# Redesigning a minibinder for phosphoribosyl-dephospho-CoA transferase

The target is phosphoribosyl-dephospho-CoA transferase from Thiomonas sp. X19, or possibly one domain of it.

Target sequence: MPAIQALAAVERAWSAWPGLRWGPGGSVGFELASGLASVGNDSDLDLVVLLDRAIPRSEAHTLWKQLPHQGPARMDVQLQTPAGAVALSEYAMGAGSVMLRSANGARLTRDPWAEAPRAEVA

Starting binder, 69 residues: SEMQRVMFRIFLFFALYLQRQIARGRLTREEAIKYAEAFISNVQNDPNVTPRGRRFLLRRLRRILRRAQ

Predicted starting complex, target first:
């Protein structure tokens, strides 16, 4: 119920981006779609944005600012790039390096889009 | 309706996410089949998915299931 309401708010907030591929991540997302696992991560909504090509930090900043940051659930947004995952808030708000998470672990990069694509370990 | 748009987005995203995880080698064959079947069942049974949305989602999910088998 609260997760559905939060997703509806995000849908309204990002309505100007009709081609953006985003959705709920983590156990909340899998439970909503699959009904298979019950895992009690508590109040946070994890969002995932699938990106196959670079977006500028200014666009990322716009996406971040448009989100409804009010309410009981904190929003964590992961950008899934070809090289790995980067937090939207960090990429949008940071002036320098961001943490890039991949199958090879976590590392700092100034430009996640310049990193070599990685296959993740199954 | 708002609920219809949200549920369509949820199911579409998870179809795309499943497809991406398979392409990246993150799922075993058994896991891919299990998730695809669960998503198909949920799309078929959700009262908030429109008939048009259901046809679109099922076509995509069934393609994923066939390729995983």
């Amino acid at each position: 119920m609260p997760a559905i309401q939060a997703l509806a708010a995000v849908e309204r907030a990002w309505s100007a981006w009709p081609g953006l591929r985003w959705g709920p991540g983590g156990s909340v997302g899998f439970e909503l779609a699959s009904g298979l696992a019950s895992v009690g991560n508590d109040s946070d909504l994890d969002l995932v944005v699938l990106l196959d090509r670079a977006i500028p930090r200014s666009e990322a900043h716009t996406l971040w600012k448009q989100l409804p940051h009010q309410g009981p659930a904190r929003m964590d947004v992961q950008l899934q790039t070809p090289a790995g995952a980067v937090a939207l808030s960090e990429y949008a708000m940071g002036a320098g390096s961001v943490m890039l998470r991949s199958a090879n672990g976590a590392r700092l990069t100034r430009d996640p889009w310049a990193e070599a694509p990685r296959a993740e370990v199954a | 309706s708002e609920m219809q748009r949200v549920m369509f987005r949820i199911f579409l995203f998870f179809a795309l996410y499943l497809q991406r995880q398979i392409a990246r080698g993150r799922l075993t064959r058994e896991e891919a089949i299990k998730y695809a079947e669960a998503f198909i069942s949920n799309v078929q049974n959700d009262p908030n998915v429109t008939p048009r949305g259901r046809r679109f989602l099922l076509r995509r999910l069934r393609r994923i299931l066939r390729r995983a088998q």

The binder's first helix lies across the target's helical I4, L7 and A8 and its strand at W22 to P24. Its second helix meets the target's F30, A33 and S34. Every structure and outcome here is computed, not measured.

Each round makes two swaps in the incumbent, the best binder so far.

## Round 1: E2K and Y17I

Binder E2 touches target A8 and forms a salt bridge with R12; Y17 grazes target L50 and Q80. Would these swaps tighten or loosen the grip?

Result: Loosen it, the prediction says. No reliable pose emerges. Lysine may repel target R12, though Y17I could also contribute.

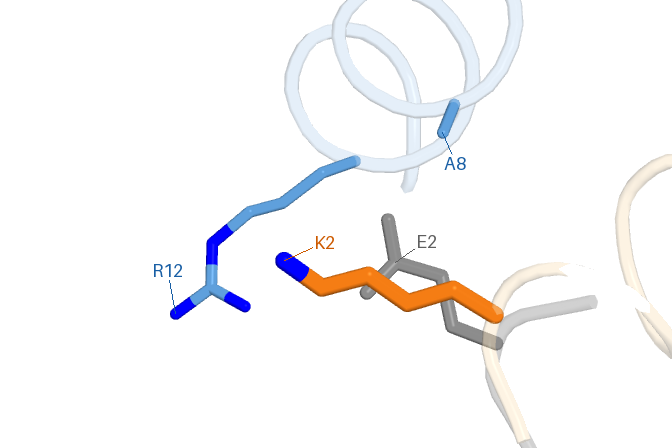
E2K beside target A8 and R12, with the old side chain gray, the new one orange and target residues blue. The close-ups each come from a single predicted structure, whose polar contacts are dashed; the text counts only contacts that most of the models share.

## Round 2: R9N and R26E

Binder R9 rests on target W22 and pairs with E11; R26 pairs with target E120. Is the variant better, worse or the same?

Result: Predicted to be worse. Its placement is uncertain. Both swaps remove salt-bridge partners, and the new glutamate might repel target E120.

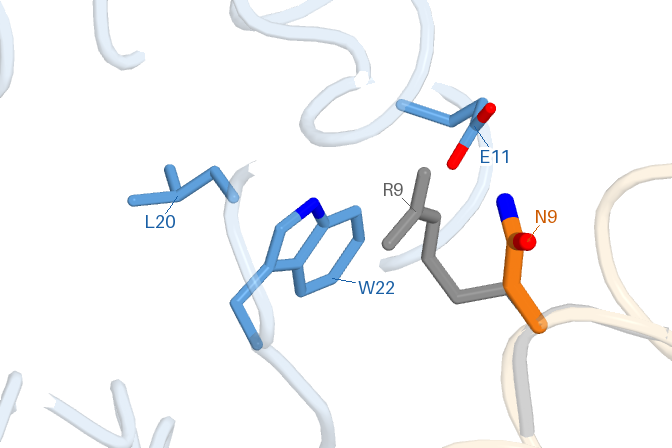
R9N overlaid on the earlier pose, near target E11, L20 and W22.

## Round 3: R24K and R26K

Both binder arginines touch target E120, and R24 hydrogen-bonds to the target's R118 backbone. Would lysines bind better or worse?

Result: Worse than the incumbent, as modelled. Again no pose is dependable. Charge is preserved, so arginine's reach or shape may matter at one of these sites.

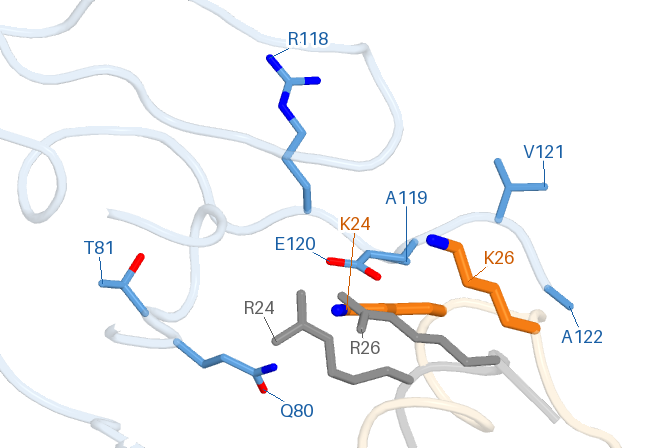
R24K and R26K overlaid on the earlier pose, near target Q80 and R118 to A122.

## Round 4: E2L and F14V

Binder E2 pairs with target R12, while F14 lies against target P24, G29, F30 and A33. Do these swaps improve or worsen binding?

Result: They improve predicted binding, and both are kept. L2 touches target A8 and R12, and V14 keeps its predecessor's contacts except P24. Less bulk at 14 may let the helix settle more comfortably.

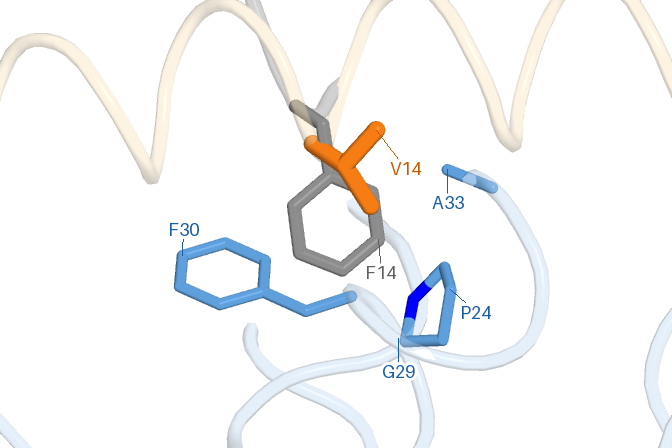
F14V beside target P24, G29, F30 and A33.

## Round 5: F11Y and Y17R

Binder F11 touches target A33. Y17 now rests on target F30 and hydrogen-bonds to the A122 backbone. Is the variant stronger or weaker?

Result: Stronger, by prediction, so both carry forward. Y11 still touches target A33. R17 meets target G25, G26 and F30, hydrogen-bonding to the P24 and G26 backbone. Exposed backbone plausibly suits arginine, but neither swap is tested alone.

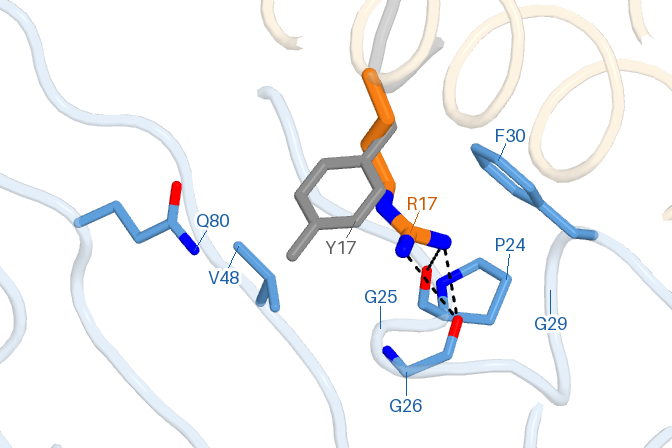
Y17R near target P24, G25, G26 and F30.

## Round 6: V14G and F39M

Binder V14 and F39 both contact target F30 and A33, and V14 also meets G29. Do the swaps affect binding?

Result: They seem to: predicted binding improves greatly, and both are adopted. G14 hardly touches the target, while M39 adds target S34. Binder L18 reaches target F30, and binder K34 and Y35 reach target L36, though R17 loses its backbone bonds. Glycine and flexible methionine probably let both helices nestle around the target's helix.

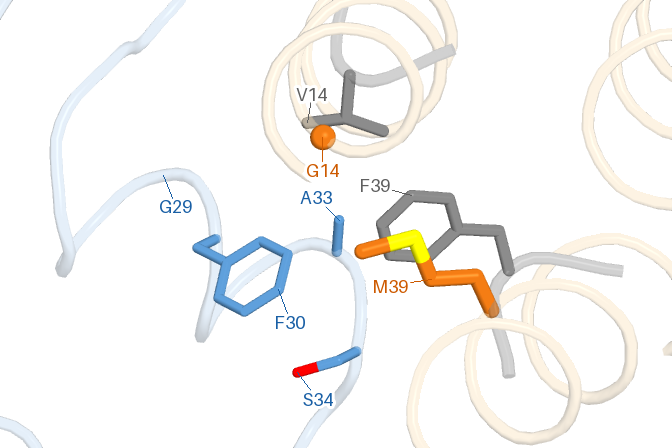
V14G and F39M around target G29, F30, A33 and S34.

## Round 7: L2I and R9M

Binder L2 touches target A8, E11 and R12. R9 pairs with target E11 and hydrogen-bonds to the W22 backbone. Would the grip tighten or loosen?

Result: It is predicted to loosen sharply. M9 lies against target R21, W22 and L50, while I2, M3 and V6 lose contact with much of the target's first helix. Methionine cannot make arginine's polar bonds, which may let the binder slip.

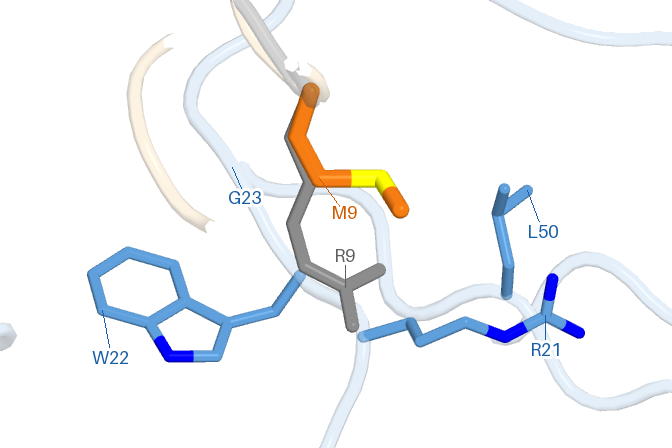
R9M near target R21, W22, G23 and L50, with the old binder overlaid on the new pose.

## Round 8: K34R and M39I

Binder K34 touches target L36; M39 covers target F30, A33 and S34. Is this variant better, worse or the same?

Result: The same in the model, so the incumbent stays. Both replacements keep those contacts, suggesting that similar side chains suffice.

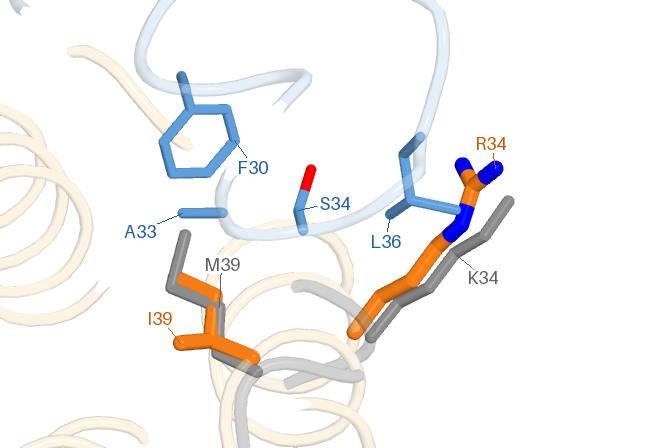
K34R and M39I near target F30, A33, S34 and L36.

## Round 9: V49I and A68L

Neither binder residue, one in a loop and one in the third helix, steadily touches the target. Would the variant bind better or worse?

Result: Neither; predicted binding is about the same. The replacements also stay off the interface, which likely explains it.

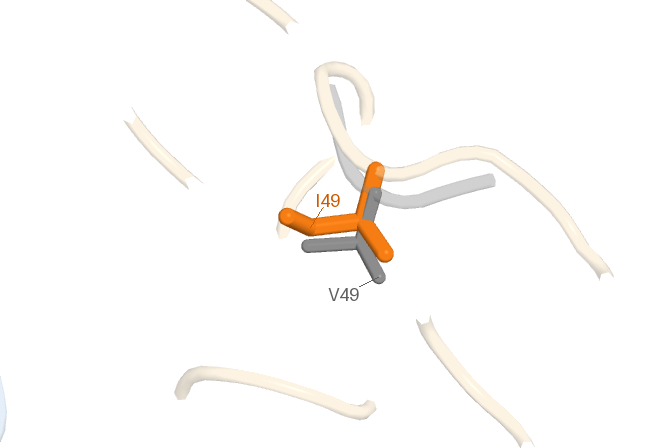
V49I, with no target residue close enough to draw.

## Round 10: L2I and A23T

Binder L2 touches target A8, E11 and R12; A23 has no lasting contact. Does this pair improve or worsen binding?

Result: Neither; it looks neutral in the prediction. I2 keeps leucine's contacts and T23 makes none. This points to R9M as the likelier cause of round 7's decline.

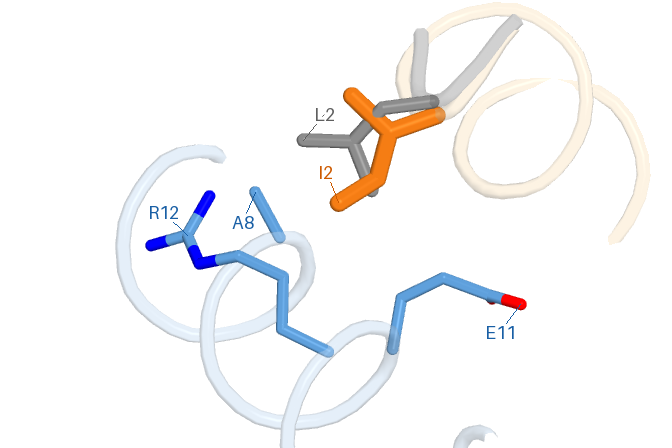
L2I beside target A8, E11 and R12.

## Round 11: R17D and Y35F

Binder R17 touches target G26 and F30; Y35 touches target F30 and L36. Is the variant stronger or weaker?

Result: Neither, about on par by prediction. D17 retains target F30, and F35 keeps both contacts. The charge at 17 and the hydroxyl at 35 appear dispensable.

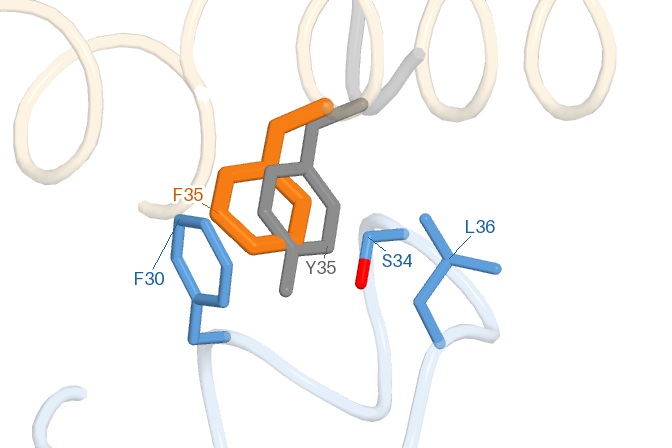
Y35F near target F30, S34 and L36.

## Round 12: R17K and R24Y

Binder R17 meets target G26 and F30, and R24 now touches target V121. Do these swaps affect binding?

Result: They don't appear to in the model. K17 keeps both contacts; Y24 touches target A119 and hydrogen-bonds to the E120 backbone. Contacts with this tail seem interchangeable.

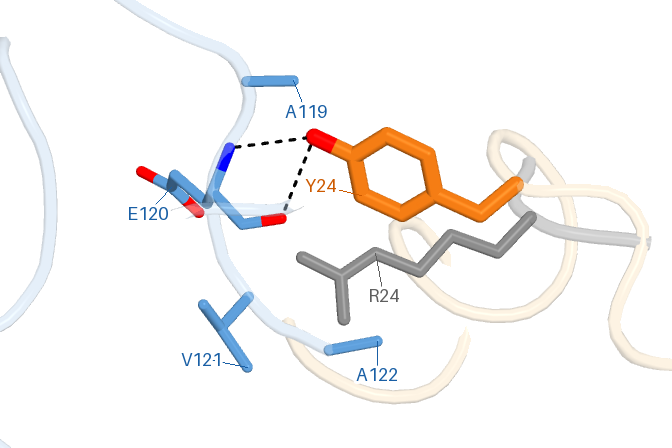
R24Y beside target A119 to A122.

## Round 13: L2E and R20A

Binder L2 lies against target A8, E11 and R12, while R20 only brushes target Q80. Would the grip tighten or loosen?

Result: Neither, the prediction suggests. E2 restores the salt bridge with target R12, and A20 skims target V121 and A122. With glutamate serving about as well as leucine, round 4's gain probably owes more to F14V.

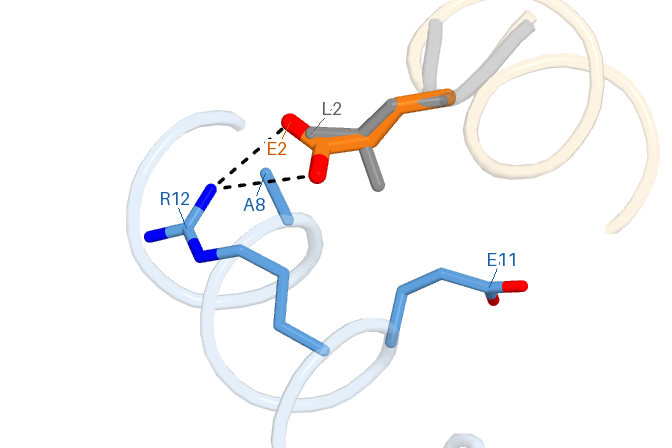
L2E beside target A8, E11 and R12.

## Round 14: L2F and A38E

Binder L2 touches target A8, E11 and R12; A38 sits against target S34 and L36. Is the variant better, worse or the same?

Result: Far worse, as predicted. F2 loses target A8, E38 loses target S34, and binder M3 leaves target I4. Either the bulky ring or a charge beside target L36 could be responsible.

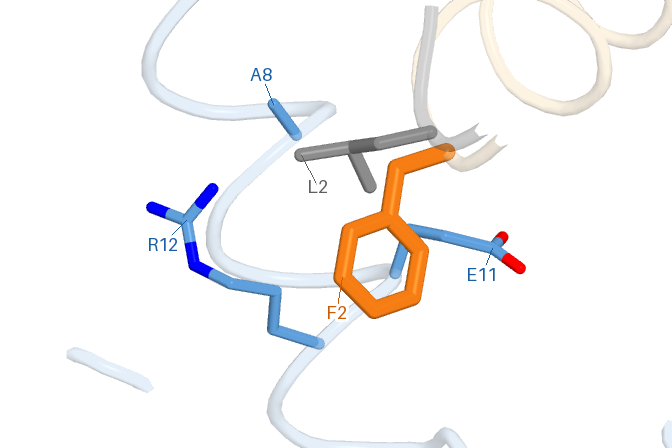
L2F near target A8, E11 and R12.

## Round 15: R9S and R17L

Binder R9 bonds to target E11 and the W22 backbone; R17 touches target G26 and F30. Would the variant bind better or worse?

Result: Neither; it is modelled as about the same. S9 keeps the backbone bond, and L17 meets target G25, G29 and F30. Compared with methionine, serine suggests that this bond matters more than the salt bridge, although L17 might be compensating.

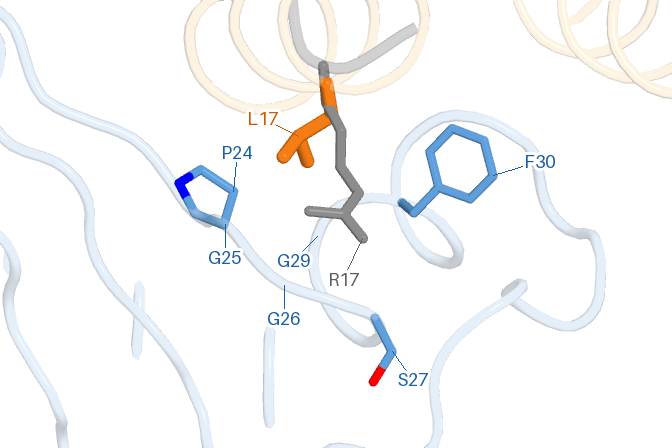
R17L near target P24 to S27, G29 and F30.

## Round 16: F13L and A23T

Binder F13 sits against target W22, G23, P24, V48 and L50; A23 has no steady partner. Do the swaps improve or worsen binding?

Result: They greatly worsen predicted binding, leaving no trustworthy pose. A23T was tolerated in round 10, implicating F13L. Leucine probably cannot cover this hydrophobic patch as the flat ring does.

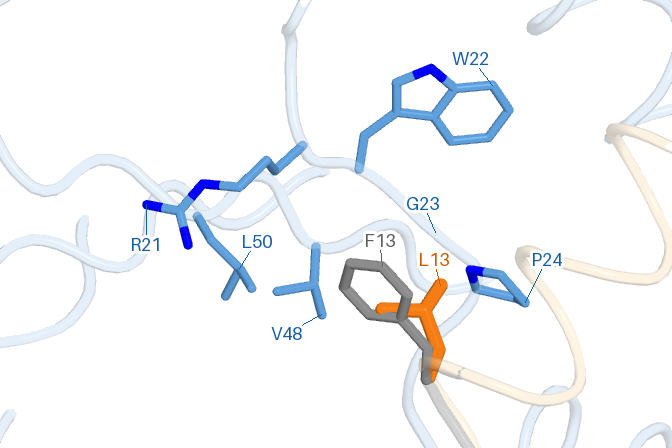
F13L overlaid on the earlier pose, near target R21 to P24, V48 and L50.

## Round 17: R17Q and L27F

Binder R17 touches target G26 and F30; L27, in a loop, has no steady contact. Is the variant stronger or weaker?

Result: Stronger in the prediction, and both swaps are kept. Q17 touches target F30 and hydrogen-bonds to the G26 backbone, while F27 reaches target F30. Given how tolerant position 17 has been, the added aromatic contact is the likelier reason, though it is not isolated.

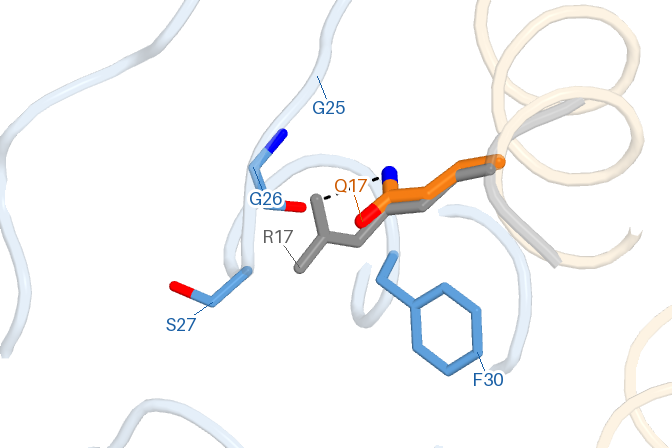
R17Q near target G25, G26, S27 and F30.

## What this target wants

The best design comes from round 17 and carries E2L, F11Y, F14G, Y17Q, L27F and F39M. It is predicted to bind far better than the start, with a confidently modelled interface.

Final binder: SLMQRVMFRIYLFGALQLQRQIARGRFTREEAIKYAEAMISNVQNDPNVTPRGRRFLLRRLRRILRRAQ

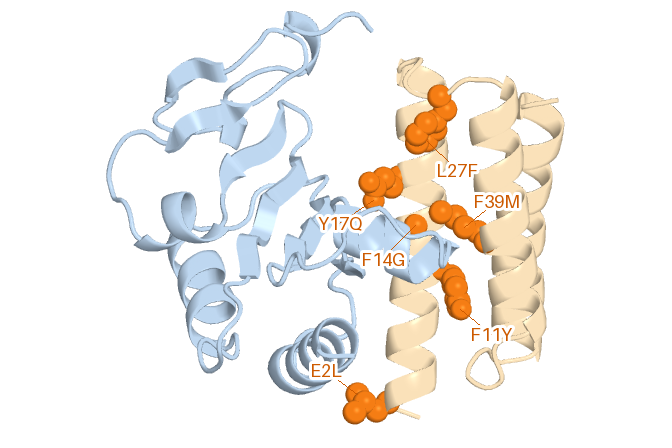
The final complex, target pale blue and binder pale orange, with changed side chains as orange spheres.

The predictions favor phenylalanine at binder position 13, over the target's W22 to P24, V48 and L50. They favor minimal bulk at 14 and a hydrophobic surround for target F30, supplied by binder L18, F27, an aromatic at 35, and methionine or isoleucine at 39.

At binder position 9, they favor arginine or serine bonding to the target's W22 backbone. Position 2 accepts leucine, isoleucine or glutamate, and 17 is permissive. Binder V6 and I10 against target L7, and N42 bonding to the target's A33 and S34 backbone, also carry the interface but were never varied.

The clearest swaps to avoid are F13L and R9M. Lysine or phenylalanine at 2, glutamate at 38, asparagine at 9 and replacements for R26 are also suspect, although each was tested only alongside another change.